Designing a minibinder against a deazaflavin-dependent oxidoreductase

The target is a deazaflavin-dependent oxidoreductase of the nitroreductase family, from the Terrabacteria group.

Target sequence: MTHGNSRPSGFERFANKLVGRLVALGVGPRSMRSLSVRGRSSGKWYSSPVNLLELNGTRYLLAPRGTTQWVRNLRAAGSGELRRGKFVETFQAVELPDEAKPVIMQSYLQRWHSQVKQFFPGLDASSSLDELLARAGDYPVFELS

Starting binder sequence: MRRRRLSREEQFRRAARAARRLLRRRGIDPSRRELRDLADTIIDMYGFFSPEDVLEFADFAFAQGGPPESFDRLYREYLRARRRR

The predicted pose of the binder on its target:
């Protein structure tokens, strides 16, 4: 089984919802946003907390857990909403090919490795770009505009 | 806590009070819908925490500097940290 989890526990679902609602109200680290995307089957809005990575003026979302529900929904919708307190924005998303990911993965690990290390076995902030490229297929990355 | 079987109304009042206190400390004035939604989410977690402990858990999670890698794992870490006090 490759990286990624098929279904979260009930606690995981409720905790994710709690944190997302708090972030949407402006609570929590400034890098966090409440990401809202339409469900690919239901058409309903689903929200989860994410870290918004900014690198050289461009913003990215990286999925450390792999192809989760928000990833699948974002692939299908191509757009969504980011919220933190009063700041609300819509965005368009393009999923990046593996070759474009290593620099973004490096920046992500430099900022948040301690929070996500279990999803990056054998990788850390010091991993070479070649090492990151070899693993890029495990980590969906979206460029936002 | 031996009184875990609070009425739904009492659970909501406790959850809403805790939520409003946390938001007020941060200068946040939620709409009625926002407060109700947050309180409902806190109540959904009563099987795991009291209302006050739910918000303490959220603060613990935010102290990690980003979205937690796994809330199940973070919950176990939180419980361990609580026992040390």
């Amino acid at each position: 089984m490759t990286h990624g989890n098929s279904r979260p526990s009930g606690f995981e679902r409720f905790a994710n919802k709690l944190v997302g609602r708090l972030v949407a109200l402006g609570v929590g680290p400034r890098s966090m946003r409440s990401l809202s995307v339409r469900g690919r089957s239901s058409g309903k809005w689903y929200s989860s907390p994410v870290n918004l990575l900014e690198l050289n003026g461009t913003r990215y979302l990286l999925a450390p857990r792999g192809t989760t529900q928000w990833v699948r929904n974002l692939r299908a919708a191509g757009s969504g909403e980011l919220r933190r307190g009063k700041f609300v924005e819509t965005f368009q998303a393009v999923e990046l090919p593996d070759e474009a990911k290593p620099v973004i993965m490096q920046s992500y690990l430099q900022r948040w490795h301690s929070q996500v290390k279990q999803f990056f076995p054998g990788l850390d902030a010091s991993s070479s770009l070649d090492e990151l490229l070899a693993r890029a297929g495990d980590y969906p990355v979206f460029e936002l505009s | 806590m031996r009184r875990r079987r609070l009425s739904r109304e009492e659970q909501f009042r406790r959850a809403a009070r805790a939520a409003r206190r946390l938001l007020r400390r941060r200068g946040i004035d939620p709409s009625r819908r926002e407060l109700r939604d947050l309180a409902d989410t806190i109540i959904d977690m009563y099987g795991f925490f009291s209302p006050e402990d739910v918000l303490e858990f959220a603060d613990f999670a935010f102290a990690q500097g980003g979205p937690p890698e796994s809330f199940d794992r973070l919950y176990r870490e939180y419980l361990r940290a609580r026992r040390r006090r």

All the structures here are computational predictions, and each outcome is calculated from the modelled interface rather than measured.

1. Swapping E34→R and R73→K in the binder is predicted to be deleterious. Position 34, in helix 2, still rests against target L25, but the arginine puts a positive charge near target R83, a plausible source of repulsion. In helix 4, K73 loses the glancing contact R73 has with target Q118. Binder D44 gains a salt bridge to target K17. Neither swap can be blamed alone, and the starting design remains the current lead.

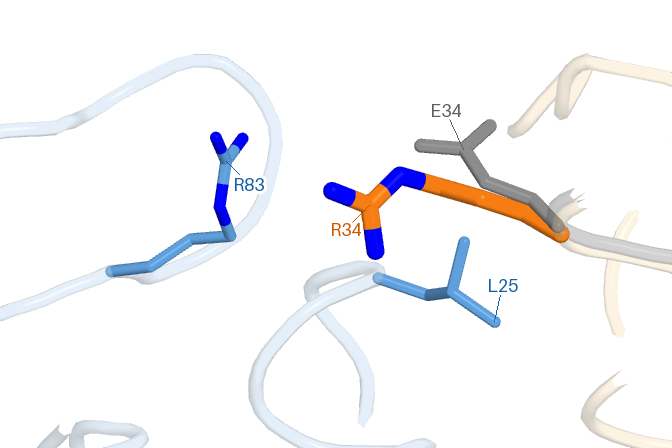
The binder's E34→R swap beside target L25 and R83, with the old side chain in gray, the new one in orange and target residues in blue. Dashes in these pictures mark polar contacts in a single prediction; the text follows the consensus of the predictions, so the two can differ.

2. With R26→E and E34→K, predicted affinity is lower. Both binder positions keep their partners, E26 against target V27 and K34 against target L25, but the binder's L22 comes away from V27. Two charges reverse at once, so their effects cannot be separated, and neither swap is kept.

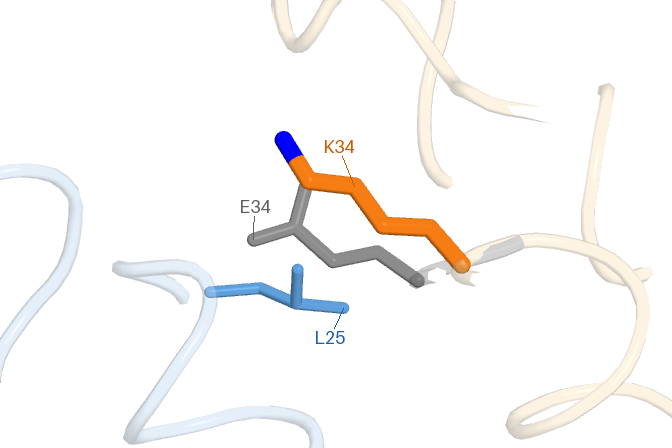
The binder's E34→K swap next to target L25.

3. R26→L, alone in binder helix 1, is computed to be unfavorable. Leucine looks a natural partner for target V27 and does keep that contact. However, binder L22 again loses V27, and binder F71 loses target F11. The long arginine may help position its neighbors, and it stays.

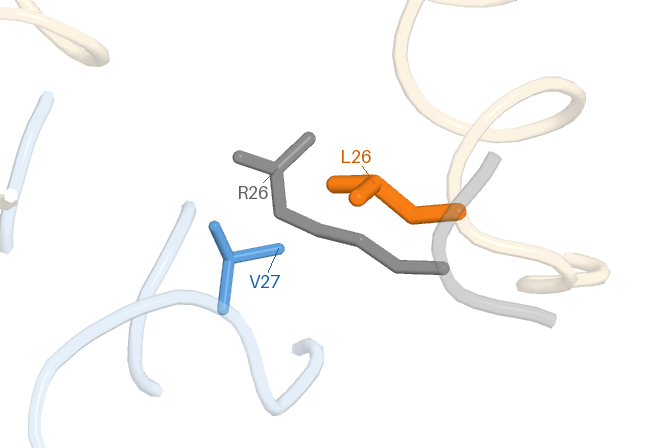
Binder position 26, showing R26→L with target V27.

4. I28→R, in the loop after binder helix 1, gives a predicted loss. The isoleucine lies against target G26, whereas the arginine hydrogen-bonds to the backbone of target L25. Binder D37 also loses both its packing and its salt bridge with target R21. The new bond apparently does not repay these losses, so I28 is retained.

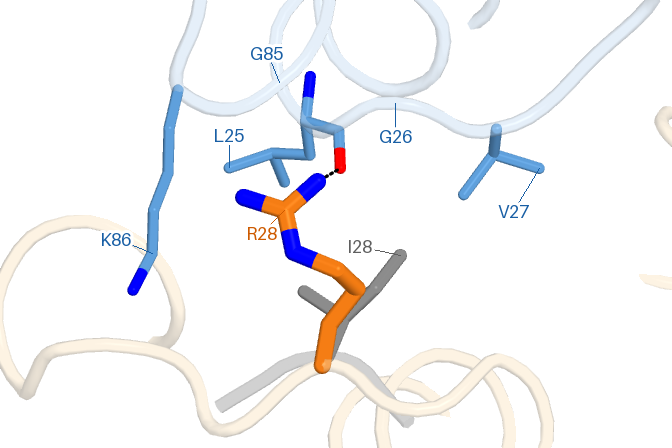
The binder's I28→R swap among target L25, G26, V27, G85 and K86.

5. The pair L22→K and M45→E is predicted to be neutral. Binder K22 no longer holds target V27. M45, in binder helix 2, covers target F11, F14, A15 and L18, while the glutamate only grazes F14. Binder D37 and D44 lose packing as well. The contacts do not explain why giving up so much nonpolar contact costs so little. The current lead is unchanged.

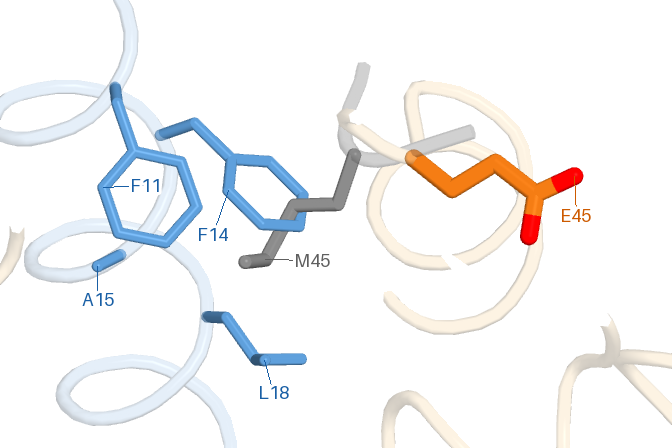
The binder's M45→E swap facing target F11, F14, A15 and L18.

6. Combining D44→T with F71→W is predicted to be damaging. Binder T44 still meets target F14. W71 keeps the phenylalanine's contacts with target F11, E12, A15, N16 and V19, and adds a hydrogen bond to N16. Apart from binder D37 losing its packing against target R21, little in the contacts accounts for the result. Both swaps are dropped.

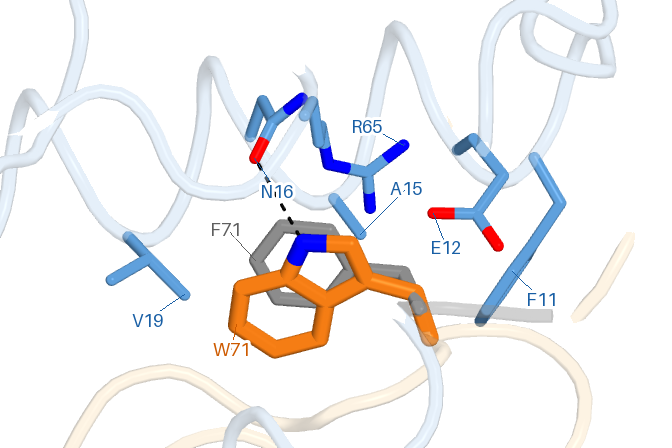
The binder's F71→W swap with target F11, E12, A15, N16, V19 and R65.

7. L22→F in binder helix 1 is predicted to be beneficial. The leucine reaches only target V27, while the phenylalanine spans V27 and the target's own L22. The ring probably covers this hydrophobic patch more fully. Elsewhere, binder V54 picks up target F14 and binder E69 picks up target R65, although binder M45 and D37 lose some packing. This variant becomes the current lead.

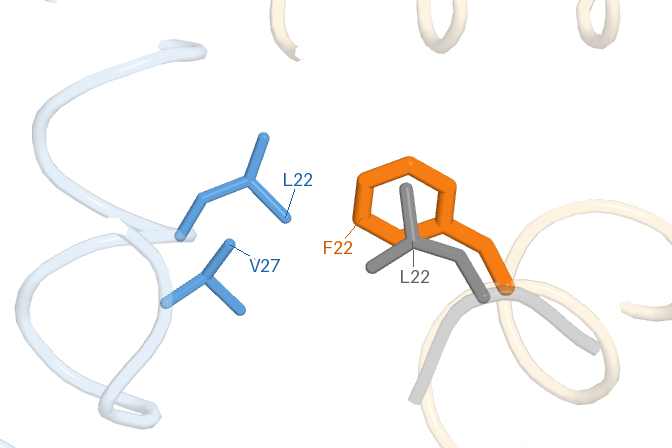
The binder's L22→F swap alongside target L22 and V27.

8. L38→W in binder helix 2 brings a large predicted loss. The leucine sits against target L22, and the tryptophan spreads over target L18, R21, L22 and L25. Around it, binder F22, T41 and D44 lose target V27, L18 and F14, respectively. The bulky indole likely disturbs the fit of the surrounding helices, despite new contacts in the binder's loops. L38 stays.

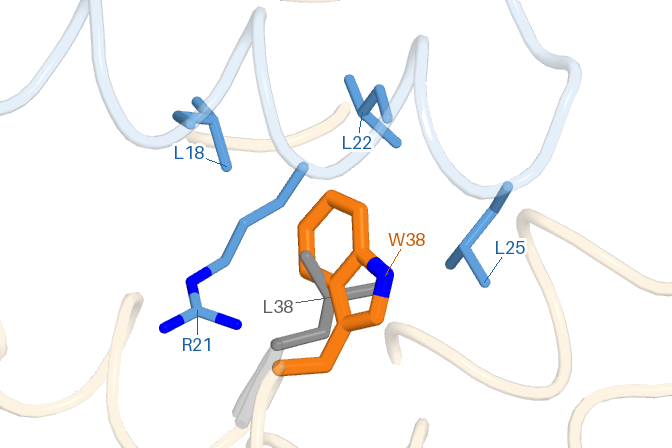
The binder's L38→W swap against target L18, R21, L22 and L25.

9. T41→D is predicted to be tolerated, with no clear gain. The binder's threonine hydrogen-bonds to target R21, and the aspartate forms salt bridges with target K17 and R21. The charges match well, but binder V54 loses target F14 and L18 as the nearby packing rearranges. That, or the cost of stripping water from a carboxylate, may cancel the benefit. The swap is not kept.

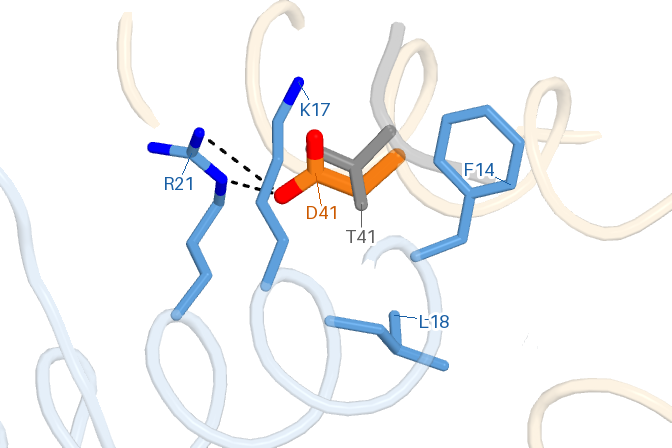
The binder's T41→D swap amid target F14, K17, L18 and R21.

10. D44→E leaves predicted affinity about the same. The longer side chain stays on target F14 and reaches target K17 to form a salt bridge, while binder T41 gains F14 and binder E69 loses target R65. Salt bridges exposed to water often add little, which may be the case here. The current lead keeps D44.

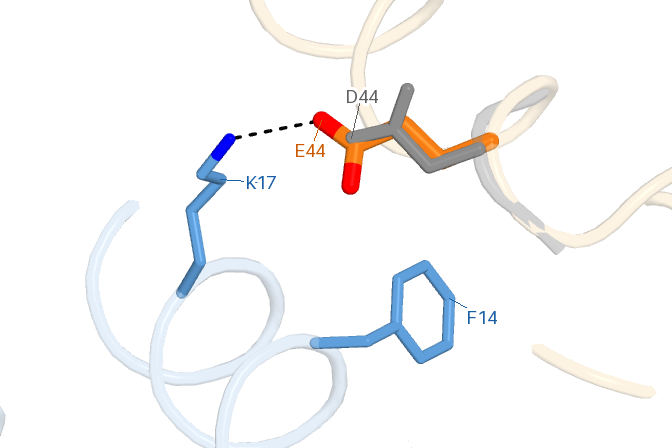
Binder position 44, showing D44→E with target F14 and K17.

11. P67→H, in the loop before binder helix 4, is computed to be neutral. In the current lead, the proline nestles against target N51, W112, Q115 and V116. Histidine keeps these partners and adds a hydrogen bond to target Y108 and a backbone hydrogen bond with Q115. Losing proline's rigidity may offset the new bonds, and P67 is retained.

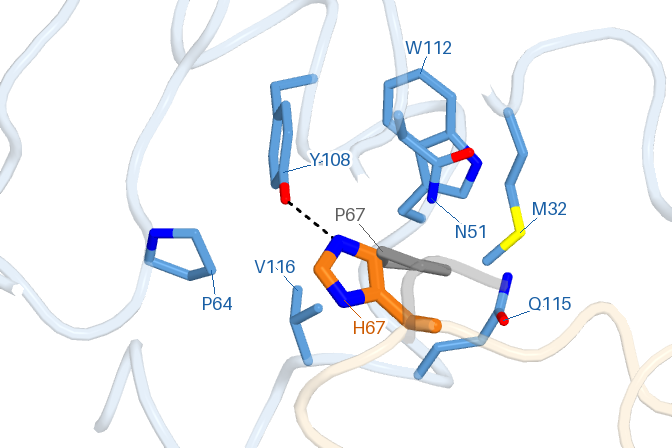
The binder's P67→H swap surrounded by target M32, N51, P64, Y108, W112, Q115 and V116.

12. Q64→K in binder helix 3 makes no appreciable difference to predicted affinity. The glutamine has a backbone hydrogen bond with target Q115, whereas the lysine merely brushes that residue. The bond therefore seems dispensable, and the current lead stands.

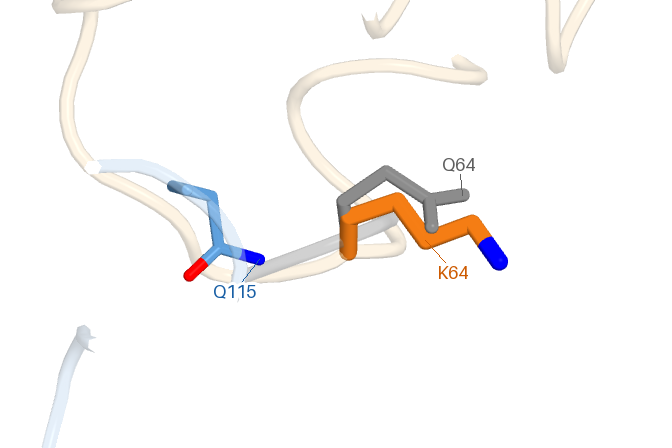
The binder's Q64→K swap near target Q115.

13. Together, E34→Y and Q64→E are computed to be unfavorable. Binder Y34 still lies on target L25, and binder E64 preserves the backbone hydrogen bond with target Q115, so the contacts offer no explanation. Every variant so far that replaces E34 fares worse, which hints that an acid suits the neighborhood of target R83, but each carries a second swap. Neither change is adopted.

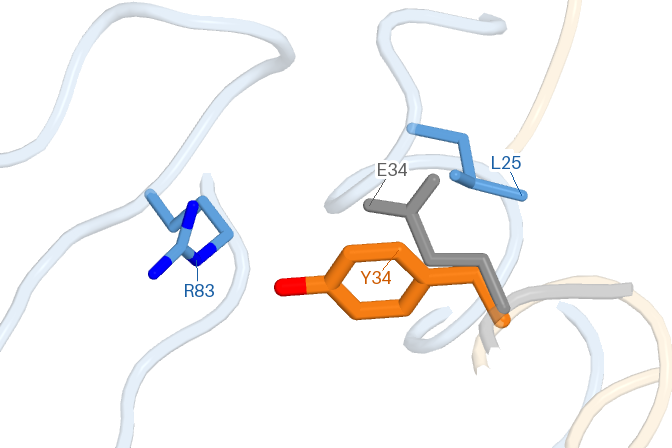
The binder's E34→Y swap beside target L25 and R83.

14. L23→I with R26→M, both in binder helix 1, lowers predicted affinity. The new side chains keep target L25 and V27, respectively, but binder F22 loses V27 and binder V54 loses target F14. Glutamate, leucine and methionine at position 26 all coincide with binder position 22 leaving V27. This suggests a supporting role for the arginine, though I23 may contribute here. The pair is set aside.

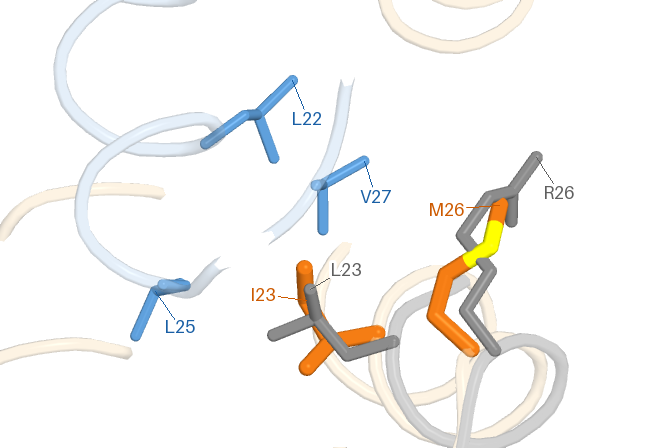
The binder's L23→I and R26→M swaps with target L22, L25 and V27.

15. Q64→K with L74→N yields a predicted gain. In binder helix 4, L74 has no persistent partner on the target, whereas the asparagine hydrogen-bonds to target Q115. Binder S70 also settles against Q115, while K64 again only skims it, and binder D37 gains packing and a backbone hydrogen bond with target R21. Since Q64→K alone is neutral on the same background, the asparagine's amide is the likely source of the gain, though it may depend on K64. Both swaps join F22 in the current lead.

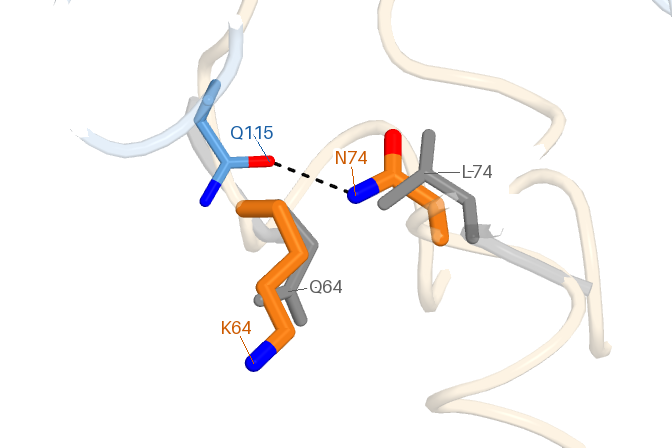
The binder's Q64→K and L74→N swaps around target Q115.

16. P67→K is predicted to be deleterious. The lysine hydrogen-bonds to target N51, stays against W112 and trades V116 for Q115. Meanwhile, binder G65 loses its backbone hydrogen bond with target W112, and binder N74 loses its bond to Q115. Histidine was tolerated here in the previous lead, so the trouble may be the long, charged side chain disturbing these bonds more than the loss of proline itself. P67 stays.

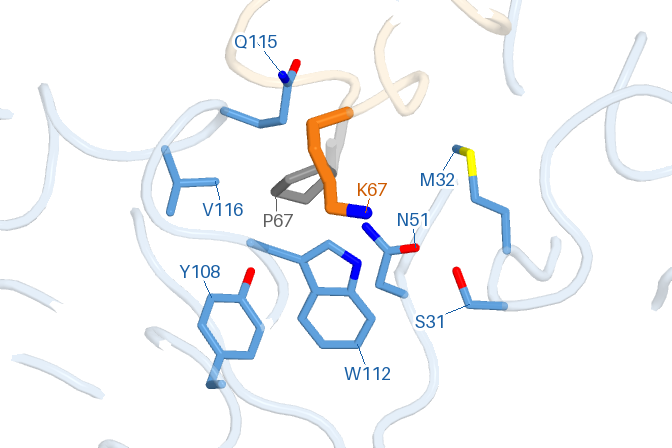
The binder's P67→K swap among target S31, M32, N51, Y108, W112, Q115 and V116.

17. T41→V is predicted to be neutral. Valine has nearly the shape of threonine and keeps target F14, K17 and L18, but lacks the hydroxyl that bonds to target R21. Binder D37 also loses its backbone hydrogen bond with R21. With aspartate and valine both tolerated, compact size seems to matter more here than polarity. The current lead retains T41.

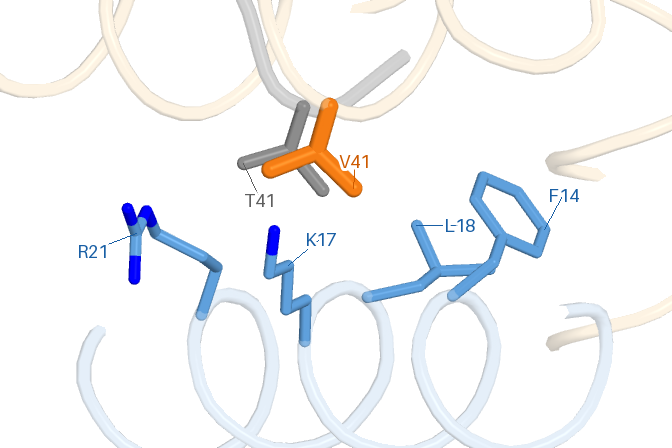
The binder's T41→V swap facing target F14, K17, L18 and R21.

18. With L23→N, predicted affinity is essentially unchanged. The binder's leucine rests on target L25, while the asparagine makes only light contact with target L22, L25 and V27. Binder I28 and P30 now meet L25, and I28 also meets target G26, so the adjoining loop may make up the difference. The swap is not carried forward.

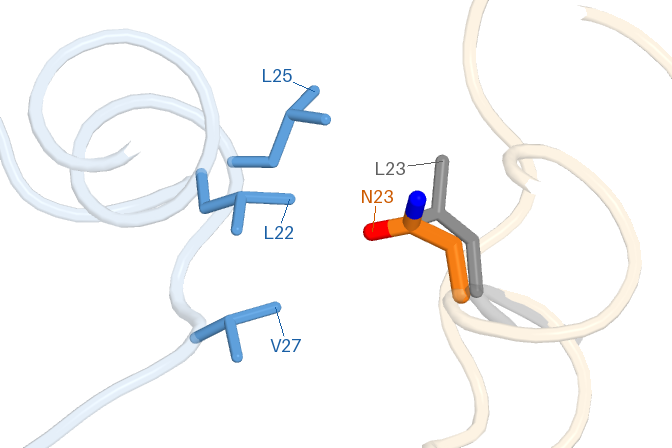
The binder's L23→N swap near target L22, L25 and V27.

19. L23→Y with A58→F is predicted to be strongly damaging. Binder Y23 keeps the contact with target L25. A58, in binder helix 3, just reaches target L18 and L22, whereas the phenylalanine presses against target A15, L18, V19 and L22. Its binder neighbors V54 and F62 lose target F14 and V23, respectively. The ring may wedge the helices apart, though the tyrosine's share is unknown. Both swaps are discarded.

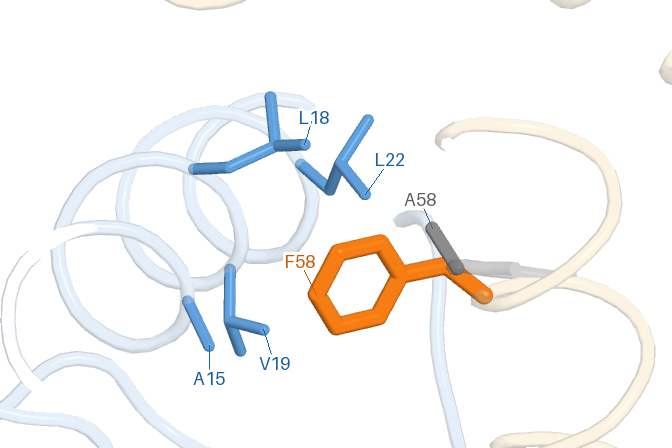
The binder's A58→F swap against target A15, L18, V19 and L22.

The best design overall is variant 15, which carries L22→F, Q64→K and L74→N. It shows a large predicted gain over the start, and its interface is modelled with confidence.

Final binder sequence: MRRRRLSREEQFRRAARAARRFLRRRGIDPSRRELRDLADTIIDMYGFFSPEDVLEFADFAFAKGGPPESFDRNYREYLRARRRR

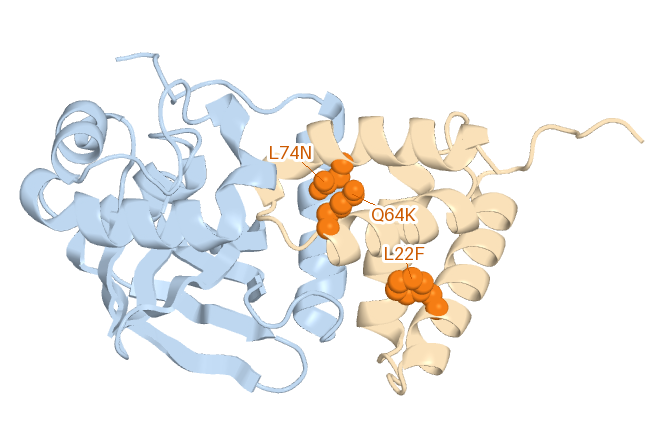
The whole final complex, with the target in pale blue, the binder in pale orange and side chains that differ from the start as orange spheres.

The predictions favor a binder that lays well-fitted hydrophobic side chains along the target helix from F11 to L25 and the loop after it. Binder F22, L38, V54, F57, F62, F71 and Y75 supply much of that surface, although several are never varied. At binder position 22, an aromatic ring that spans target L22 and V27 does better than leucine. Nearby, the predictions favor keeping arginine at 26, isoleucine at 28 and, less certainly, glutamate at 34.

Among polar contacts, the favored design pairs binder D37 with target R21 and places an amide at binder position 74 to bond with target Q115. Binder G65 and P67 hold the loop against target W112, with histidine tolerated at 67 and lysine disfavored. Binder position 41 accepts small side chains of varied polarity, 44 accepts either acid, 23 accepts asparagine, and 64 accepts glutamine or lysine.

The predictions argue most strongly against extra bulk facing target L18 and L22: the largest losses come with tryptophan at binder position 38 and with the variant carrying phenylalanine at 58. An added salt bridge or hydrogen bond is often not enough for a predicted gain, so a new contact is best weighed against what the neighboring residues give up.